# Substitutions in a minibinder against a bacterial Rieske protein

The starting design is a helical, 93-residue minibinder set against a bacterial Rieske 2Fe-2S domain-containing protein.

Target: MPEEYIEVCPTEEIPDGERAVFGILNRWVAIFNVGGQYYAIEDMCTHDGNILTEDRDGNPIPLQDETVIQCPRHGACFDITTGKFLSGPAGTVDVPFFGVRVQDNMIEVTLKPLNK

Starting design: NKKKERAKELAKAIIKILEKAVEKVEPEEIIKVAEEIAELTKELKEFGKVKVPSPKSVIKNLEIAKDDPELAKETAENLLEQYERALKRIEAQ

Modelled complex:
């Protein structure tokens, strides 16, 4: 995958405290606005491979303490501002964490994960 | 009401194009397909509340994928799902 930033959407589409999920090439990426800063993770729980940011009915999973998402299936918790695994089942690892920037009011992401 | 019907029309047209692209996308056709989707997306986004990629993002995604048939198919599949979700959101309004 190229390290190049790929345009996604205008900043107006993801207001403070909101998120949006996009398919970018062959990955599903969740983008969060937290206090005016954008963060991007792969929308995949690393415990079971299922969608991380929505429940089984497709409803968004609320963040705990503004930055923590808890996978609804087995309770794995991740920090969306770093991609770090915080707590949960044994064998769970960090979620892929992508670079995000704003250029001319457009949110752009790179799909080479910043974390390993 | 007229705006809602137009938005549904646009989303359905994009979905049709993407369904064909998912079945078969030729490298020589991919930029033309991307430009067609991007033009329709530009008008679709005027209705608001449609969380689909920008027109430029659509072009870029397909341009990056054009010479890798498996990536091109996956990219088109992911775009298709995004527009299907957008249509459902429009219909629910």
């Amino acid at each position: 995958m190229p390290e190049e930033y790929i345009e996604v959407c205008p900043t107006e589409e993801i207001p403070d405290g909101e998120r949006a999920v996009f398919g970018i090439l062959n990955r599903w990426v969740a983008i969060f606005n937290v206090g005016g800063q954008y963060y991007a993770i792969e929308d995949m729980c690393t415990h079971d491979g299922n969608i991380l940011t929505e429940d089984r009915d497709g409803n968004p999973i609320p963040l705990q303490d503004e930055t923590v998402i808890q996978c609804p299936r087995h309770g794995a918790c991740f920090d969306i501002t770093t991609g770090k695994f915080l707590s949960g089942p044994a064998g769970t690892v960090d979620v892929p964490f992508f670079g995000v920037r704003v250029q001319d009011n457009m949110i752009e992401v790179t799909l080479k994960p910043l974390n390993k | 009401n007229k705006k809602k019907e137009r938005a549904k029309e646009l989303a359905k047209a994009i979905i049709k194009i993407l369904e064909k692209a998912v079945e078969k996308v030729e490298p020589e056709e991919i930029i033309k397909v991307a430009e067609e989707i991007a033009e329709l997306t530009k008008e679709l986004k005027e209705f608001g509340k449609v969380k689909v990629p920008s027109p430029k993002s659509v072009i870029k995604n397909l341009e990056i994928a054009k010479d890798d048939p498996e990536l091109a198919k996956e990219t088109a599949e992911n775009l298709l799902e995004q527009y299907e979700r957008a249509l459902k959101r429009i219909e629910a309004q």

The binder's helix 3 and preceding loop lie along target residues Glu4 to Val8, while helix 4 covers target Phe22 to Trp28. All structures and changes in binding here are computed, not measured. Each variant is made from, and compared with, the working design, the best so far.

## p.Gln82Arg

Gln82 in helix 4 rests against target Phe22, Gly23 and Trp28 and hydrogen-bonds to the Gly23 backbone. What does arginine do here?

Result: Predicted affinity falls sharply, and no reliable pose emerges. The longer, charged side chain probably fits this site poorly.

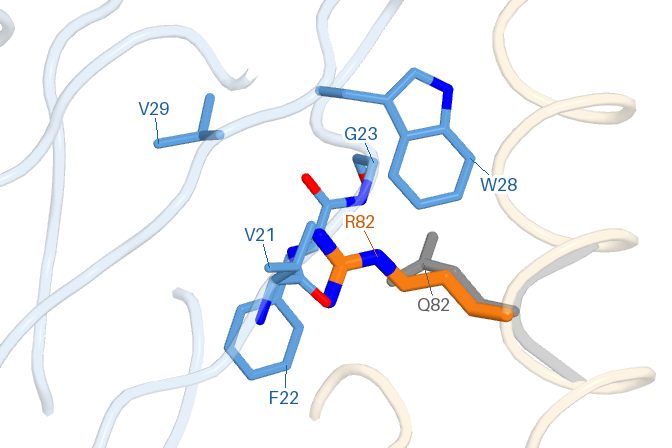
p.Gln82Arg overlaid on the earlier pose, old side chain gray and new orange, with target Phe22, Gly23 and Trp28 in blue. Each close-up shows one of several predicted models, with close polar atoms joined by dashes; some don't hold up in repeat predictions, and the text doesn't count them.

## p.Lys45Arg

Lys45 in helix 2 forms a salt bridge with target Glu13. How does arginine compare?

Result: Predicted affinity decreases. Arg45 meets target Pro10 instead, and binder Ser57 loses its packing against target Val8. Charge alone apparently cannot preserve the bridge.

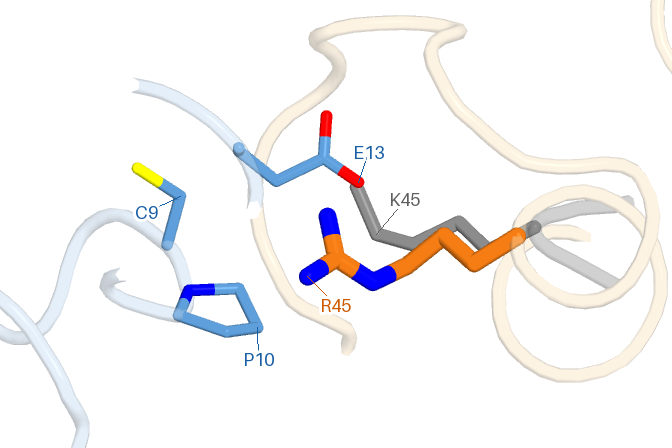
p.Lys45Arg beside target Pro10 and Glu13.

## p.Ser57Asn + p.Glu74Leu + p.Thr75Ala

Ser57 in helix 3 contacts target Val8 and the Glu7 backbone; in helix 4, Glu74 touches target Asn26 and Thr75 target Leu25. What if all three change?

Result: There is a large fall in predicted affinity. The pose is uncertain, and no single substitution can be blamed.

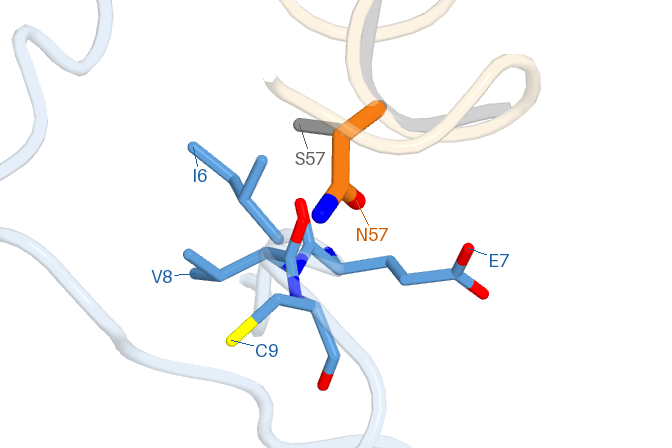
p.Ser57Asn overlaid on the earlier pose, near target Glu7 and Val8.

## p.Ile64Tyr

Ile64 in helix 3 sits against target Ile6 and Leu25. How does tyrosine fare?

Result: Predicted affinity falls. Tyr64 keeps only Leu25, and binder Ser57 stops packing against target Val8. A compact aliphatic group seems better suited to this hydrophobic patch.

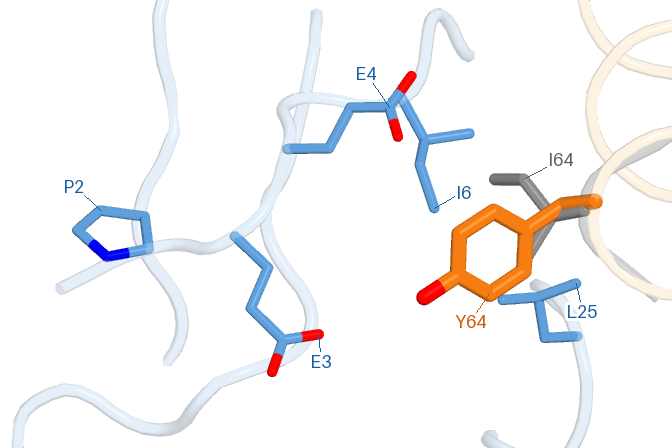
p.Ile64Tyr with target Ile6 and Leu25.

## p.Leu71Thr

Leu71 in helix 4 leans on target Asn26. What follows from threonine?

Result: Predicted affinity decreases steeply, leaving no dependable pose. The shorter, polar side chain may cover the target loop less well.

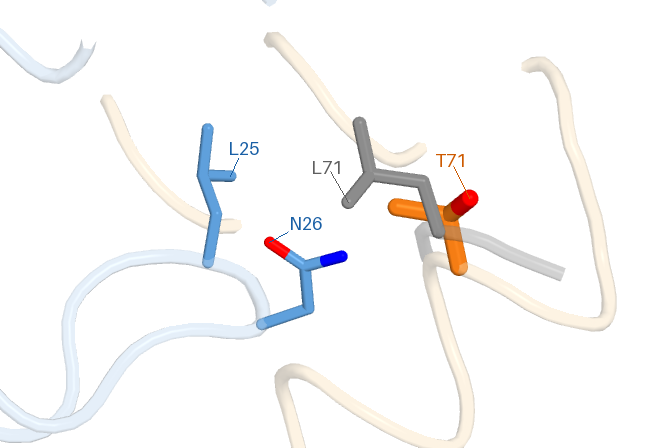
p.Leu71Thr near target Leu25 and Asn26.

## p.Asn78Met

Asn78 in helix 4 hydrogen-bonds to the target's Leu25 backbone and to Trp28, against which it also packs. What does methionine change?

Result: Predicted affinity holds about level, so Asn78 stays. Met78 touches target Gly23, Asn26, Arg27 and Trp28. Binder Glu74 gains a hydrogen bond to Asn26, while binder Ser57 loses target Val8. Gains and losses plausibly cancel.

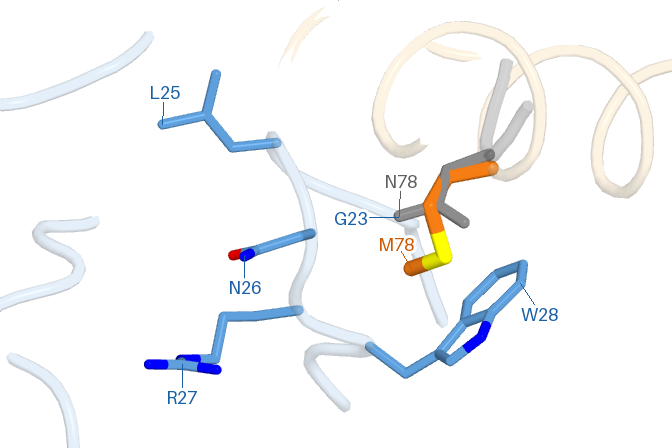
p.Asn78Met among target Gly23, Asn26, Arg27 and Trp28.

## p.Lys51Tyr

Lys51, in the binder's loop, hydrogen-bonds to the backbone of target Arg19. What happens with tyrosine?

Result: Predicted affinity rises sharply, and this becomes the working design. Tyr51 lies against target Ala20, and binder Lys49 now meets target Glu13. The added packing may outweigh the lost bond.

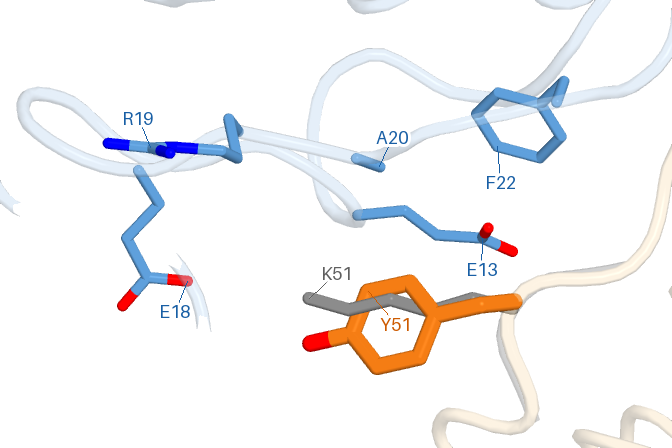
p.Lys51Tyr with target Glu13, Arg19 and Ala20.

## p.Lys60Ile

Lys60 in helix 3 makes a salt bridge to target Glu4. How does isoleucine perform?

Result: Predicted affinity falls far, and the binder cannot be placed reliably. Losing the charge pair is a likely cause.

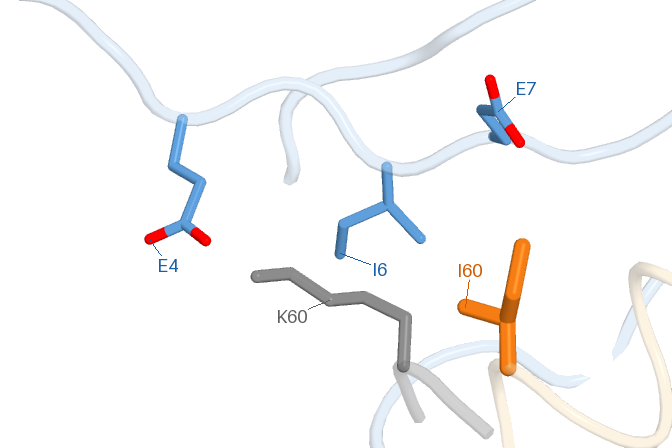
p.Lys60Ile near target Glu4, Ile6 and Glu7.

## p.Ser54Val + p.Glu74Leu + p.Arg85Phe

Loop residue Ser54 hydrogen-bonds to target Glu7 and, backbone to backbone, Val8. In helix 4, Glu74 touches target Asn26 and Arg85 target Trp28. What do hydrophobic replacements bring?

Result: A large decrease in predicted affinity follows. Phe85 retains Trp28, but Val54 and Leu74 only graze the target, and binder Ile64 loses target Ile6. The missing Ser54 bonds may contribute, though their effect is not isolated.

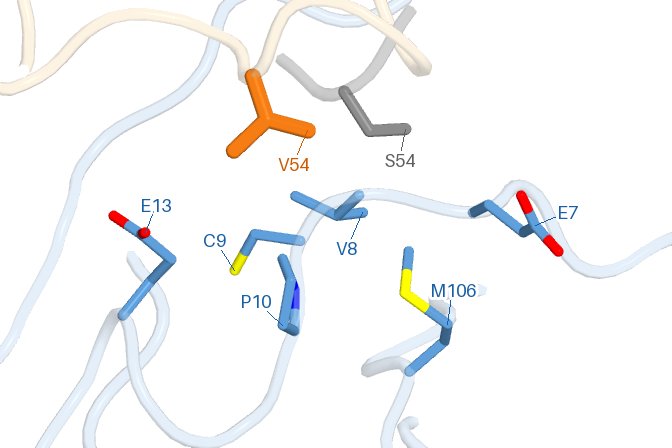
p.Ser54Val beside target Glu7, Val8, Cys9 and Pro10.

## p.Leu71Tyr + p.Glu74Ile + p.Glu81Phe

Along helix 4, Leu71 and Glu74 contact target Asn26, and Glu81 contacts target Trp28. How does this combination fare?

Result: Predicted affinity decreases greatly, without a trustworthy pose. Position 71 has already proved sensitive, but any of the three could contribute.

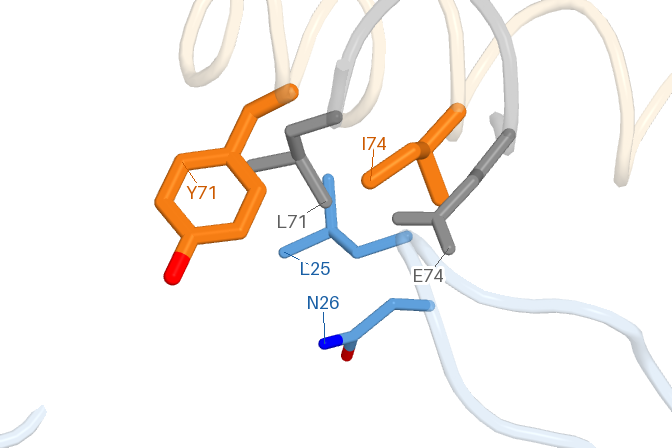
p.Leu71Tyr + p.Glu74Ile by target Leu25 and Asn26.

## p.Val52Ala + p.Lys56Tyr + p.Glu74Asp

Loop residue Val52 skims target Glu13 and Phe22, Lys56 in helix 3 salt-bridges target Glu7, and Glu74 meets target Asn26. What does replacing them do?

Result: Predicted affinity falls steeply, and the placement is unresolved. Removing the charge opposite Glu7 is one possible cause among several.

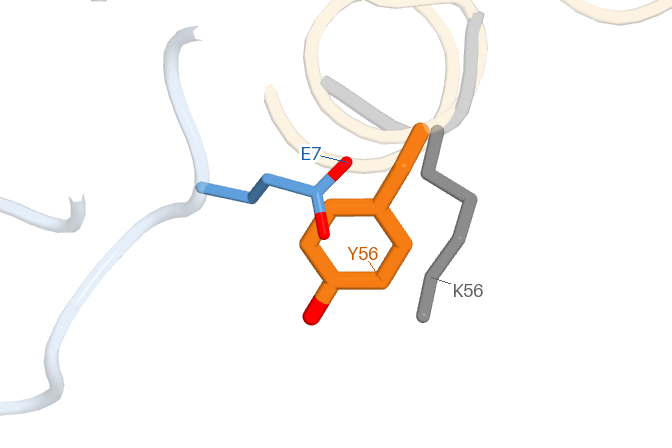
p.Lys56Tyr overlaid on the earlier pose, beside target Glu7.

## p.Leu71Met

What if Leu71, lying against target Asn26, becomes methionine?

Result: The fall in predicted affinity is large. Met71 merely brushes target Met1 and Asn26. Taken with threonine, this suggests that leucine's particular shape matters.

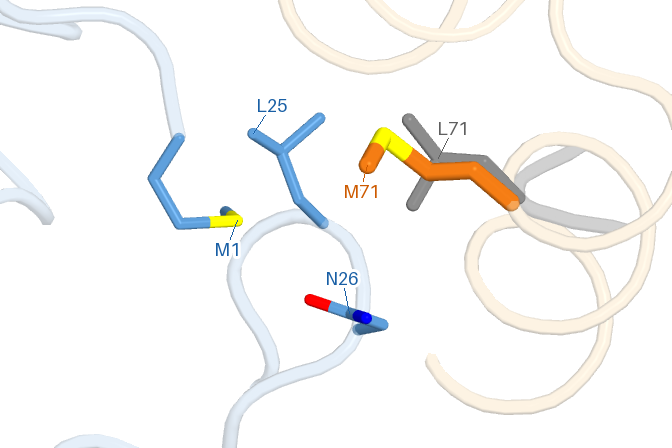
p.Leu71Met with target Met1, Leu25 and Asn26.

## p.Lys49Gln

Loop residue Lys49 touches target Glu13 and salt-bridges target Glu18. How does neutral glutamine compare?

Result: Predicted affinity increases, and the substitution is carried forward. Gln49 keeps Glu13 but gives up the bridge. Binder Gln82 gains a hydrogen bond to the target's Val21 backbone while losing packing against Gly23. That shift may help, but the contacts offer no clear explanation.

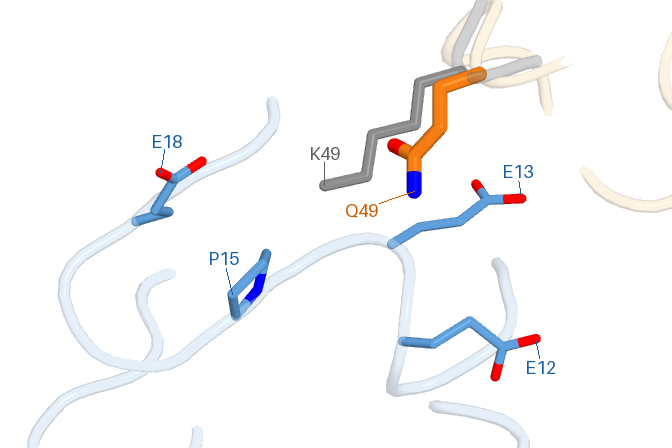
p.Lys49Gln near target Glu13 and Glu18.

## p.Glu74Thr

Glu74 rests on target Asn26. What is the effect of threonine?

Result: Predicted affinity is essentially unchanged, so Glu74 remains. Thr74 still reaches Asn26, though binder Gln49 loses target Glu13. The charge at position 74 appears dispensable.

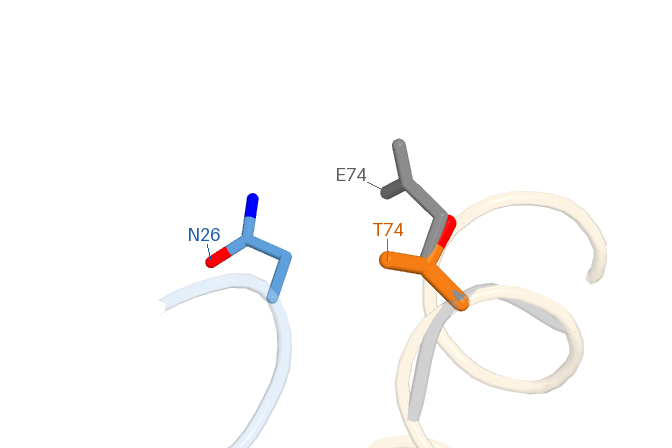
p.Glu74Thr beside target Asn26.

## p.Pro53Ile + p.Ser54Phe + p.Thr75Tyr

In the loop, Pro53 meets target Phe22 and Ser54 bonds to target Glu7 and Val8; Thr75 in helix 4 touches target Leu25. What do larger side chains do?

Result: Predicted affinity decreases sharply, and no convincing pose is found. Crowding is plausible, but cannot be assigned to one position.

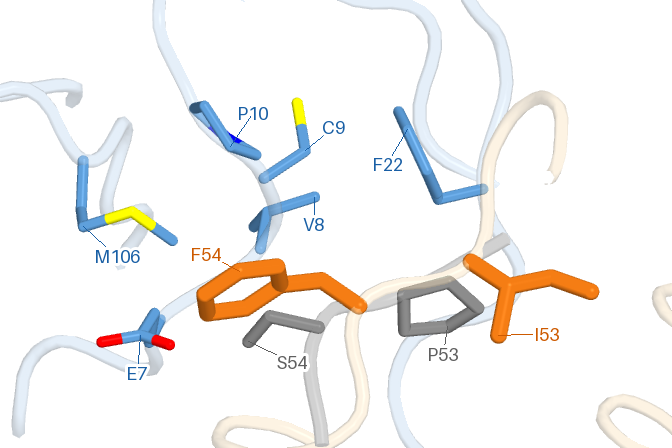
p.Pro53Ile + p.Ser54Phe overlaid on the earlier pose, near target Glu7, Val8 and Phe22.

## p.Tyr51Asn + p.Pro53Gln + p.Asn61Gln

Tyr51 now only skims target Glu13 and Phe22, and Pro53 rests on Phe22. Asn61 in helix 3 touches target Leu25 and bonds to its backbone. How do these three amides fare?

Result: Predicted affinity rises, and all three are kept. Gln53 retains Phe22 and adds a hydrogen bond to the target's Gly23 backbone. Gln61 keeps both Leu25 interactions and adds target Ile24. Asn51 grazes target Ala20 and Phe22, and binder Ser57 loses target Val8. The added contacts probably help, though the credit belongs to the set.

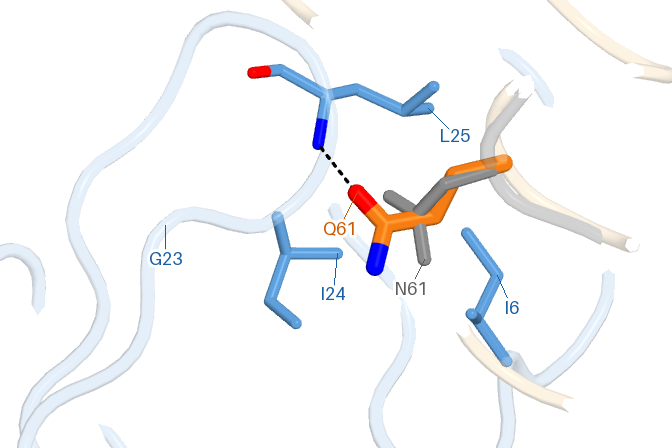
p.Asn61Gln with target Ile24 and Leu25.

## p.Ser54Leu + p.Ser57Tyr + p.Glu74Met

Ser54 bonds to target Glu7 and Val8, Ser57 bonds to the Glu7 backbone, and Glu74 touches target Asn26. What comes of changing them together?

Result: Predicted affinity falls heavily, with no credible pose. Bulk in place of the serines may obstruct the target strand, although neither is tested alone.

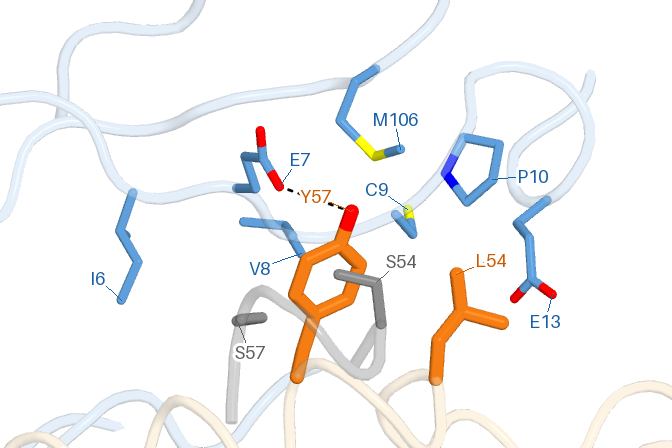
p.Ser54Leu + p.Ser57Tyr along target Ile6, Glu7 and Val8.

## What does this target want from a binder?

The best design carries p.Lys49Gln + p.Lys51Asn + p.Pro53Gln + p.Asn61Gln. Its interface is confidently modelled, and its predicted affinity is far above the starting design's.

Final design: NKKKERAKELAKAIIKILEKAVEKVEPEEIIKVAEEIAELTKELKEFGQVNVQSPKSVIKQLEIAKDDPELAKETAENLLEQYERALKRIEAQ

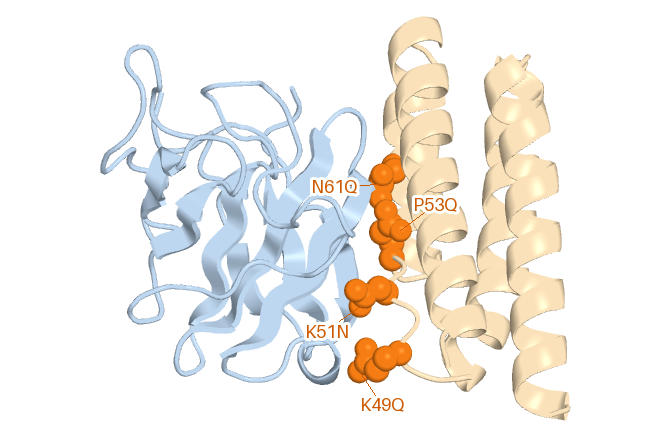
The final complex, target pale blue and binder pale orange, with side chains that differ from the start as orange spheres.

The predictions favor binder amides that hydrogen-bond to the target backbone between Val21 and Leu25 while packing on nearby side chains. Binder Gln53, Gln61, Asn78 and Gln82 do this, although methionine serves about equally at 78. They also favor binder Ile64 and Leu71 against the target's Leu25 and Asn26 loop, and lysines at 45 and 60 opposite target Glu13 and Glu4. Lysine is not preferred everywhere: glutamine improves on it at 49, as does tyrosine at 51.

The predictions argue against Arg45, Ile60, Tyr64, Thr71, Met71 and Arg82 in the binder. They also suggest keeping small serines at 54 and 57 beside target Glu7 and Val8, though that evidence comes only from combined substitutions.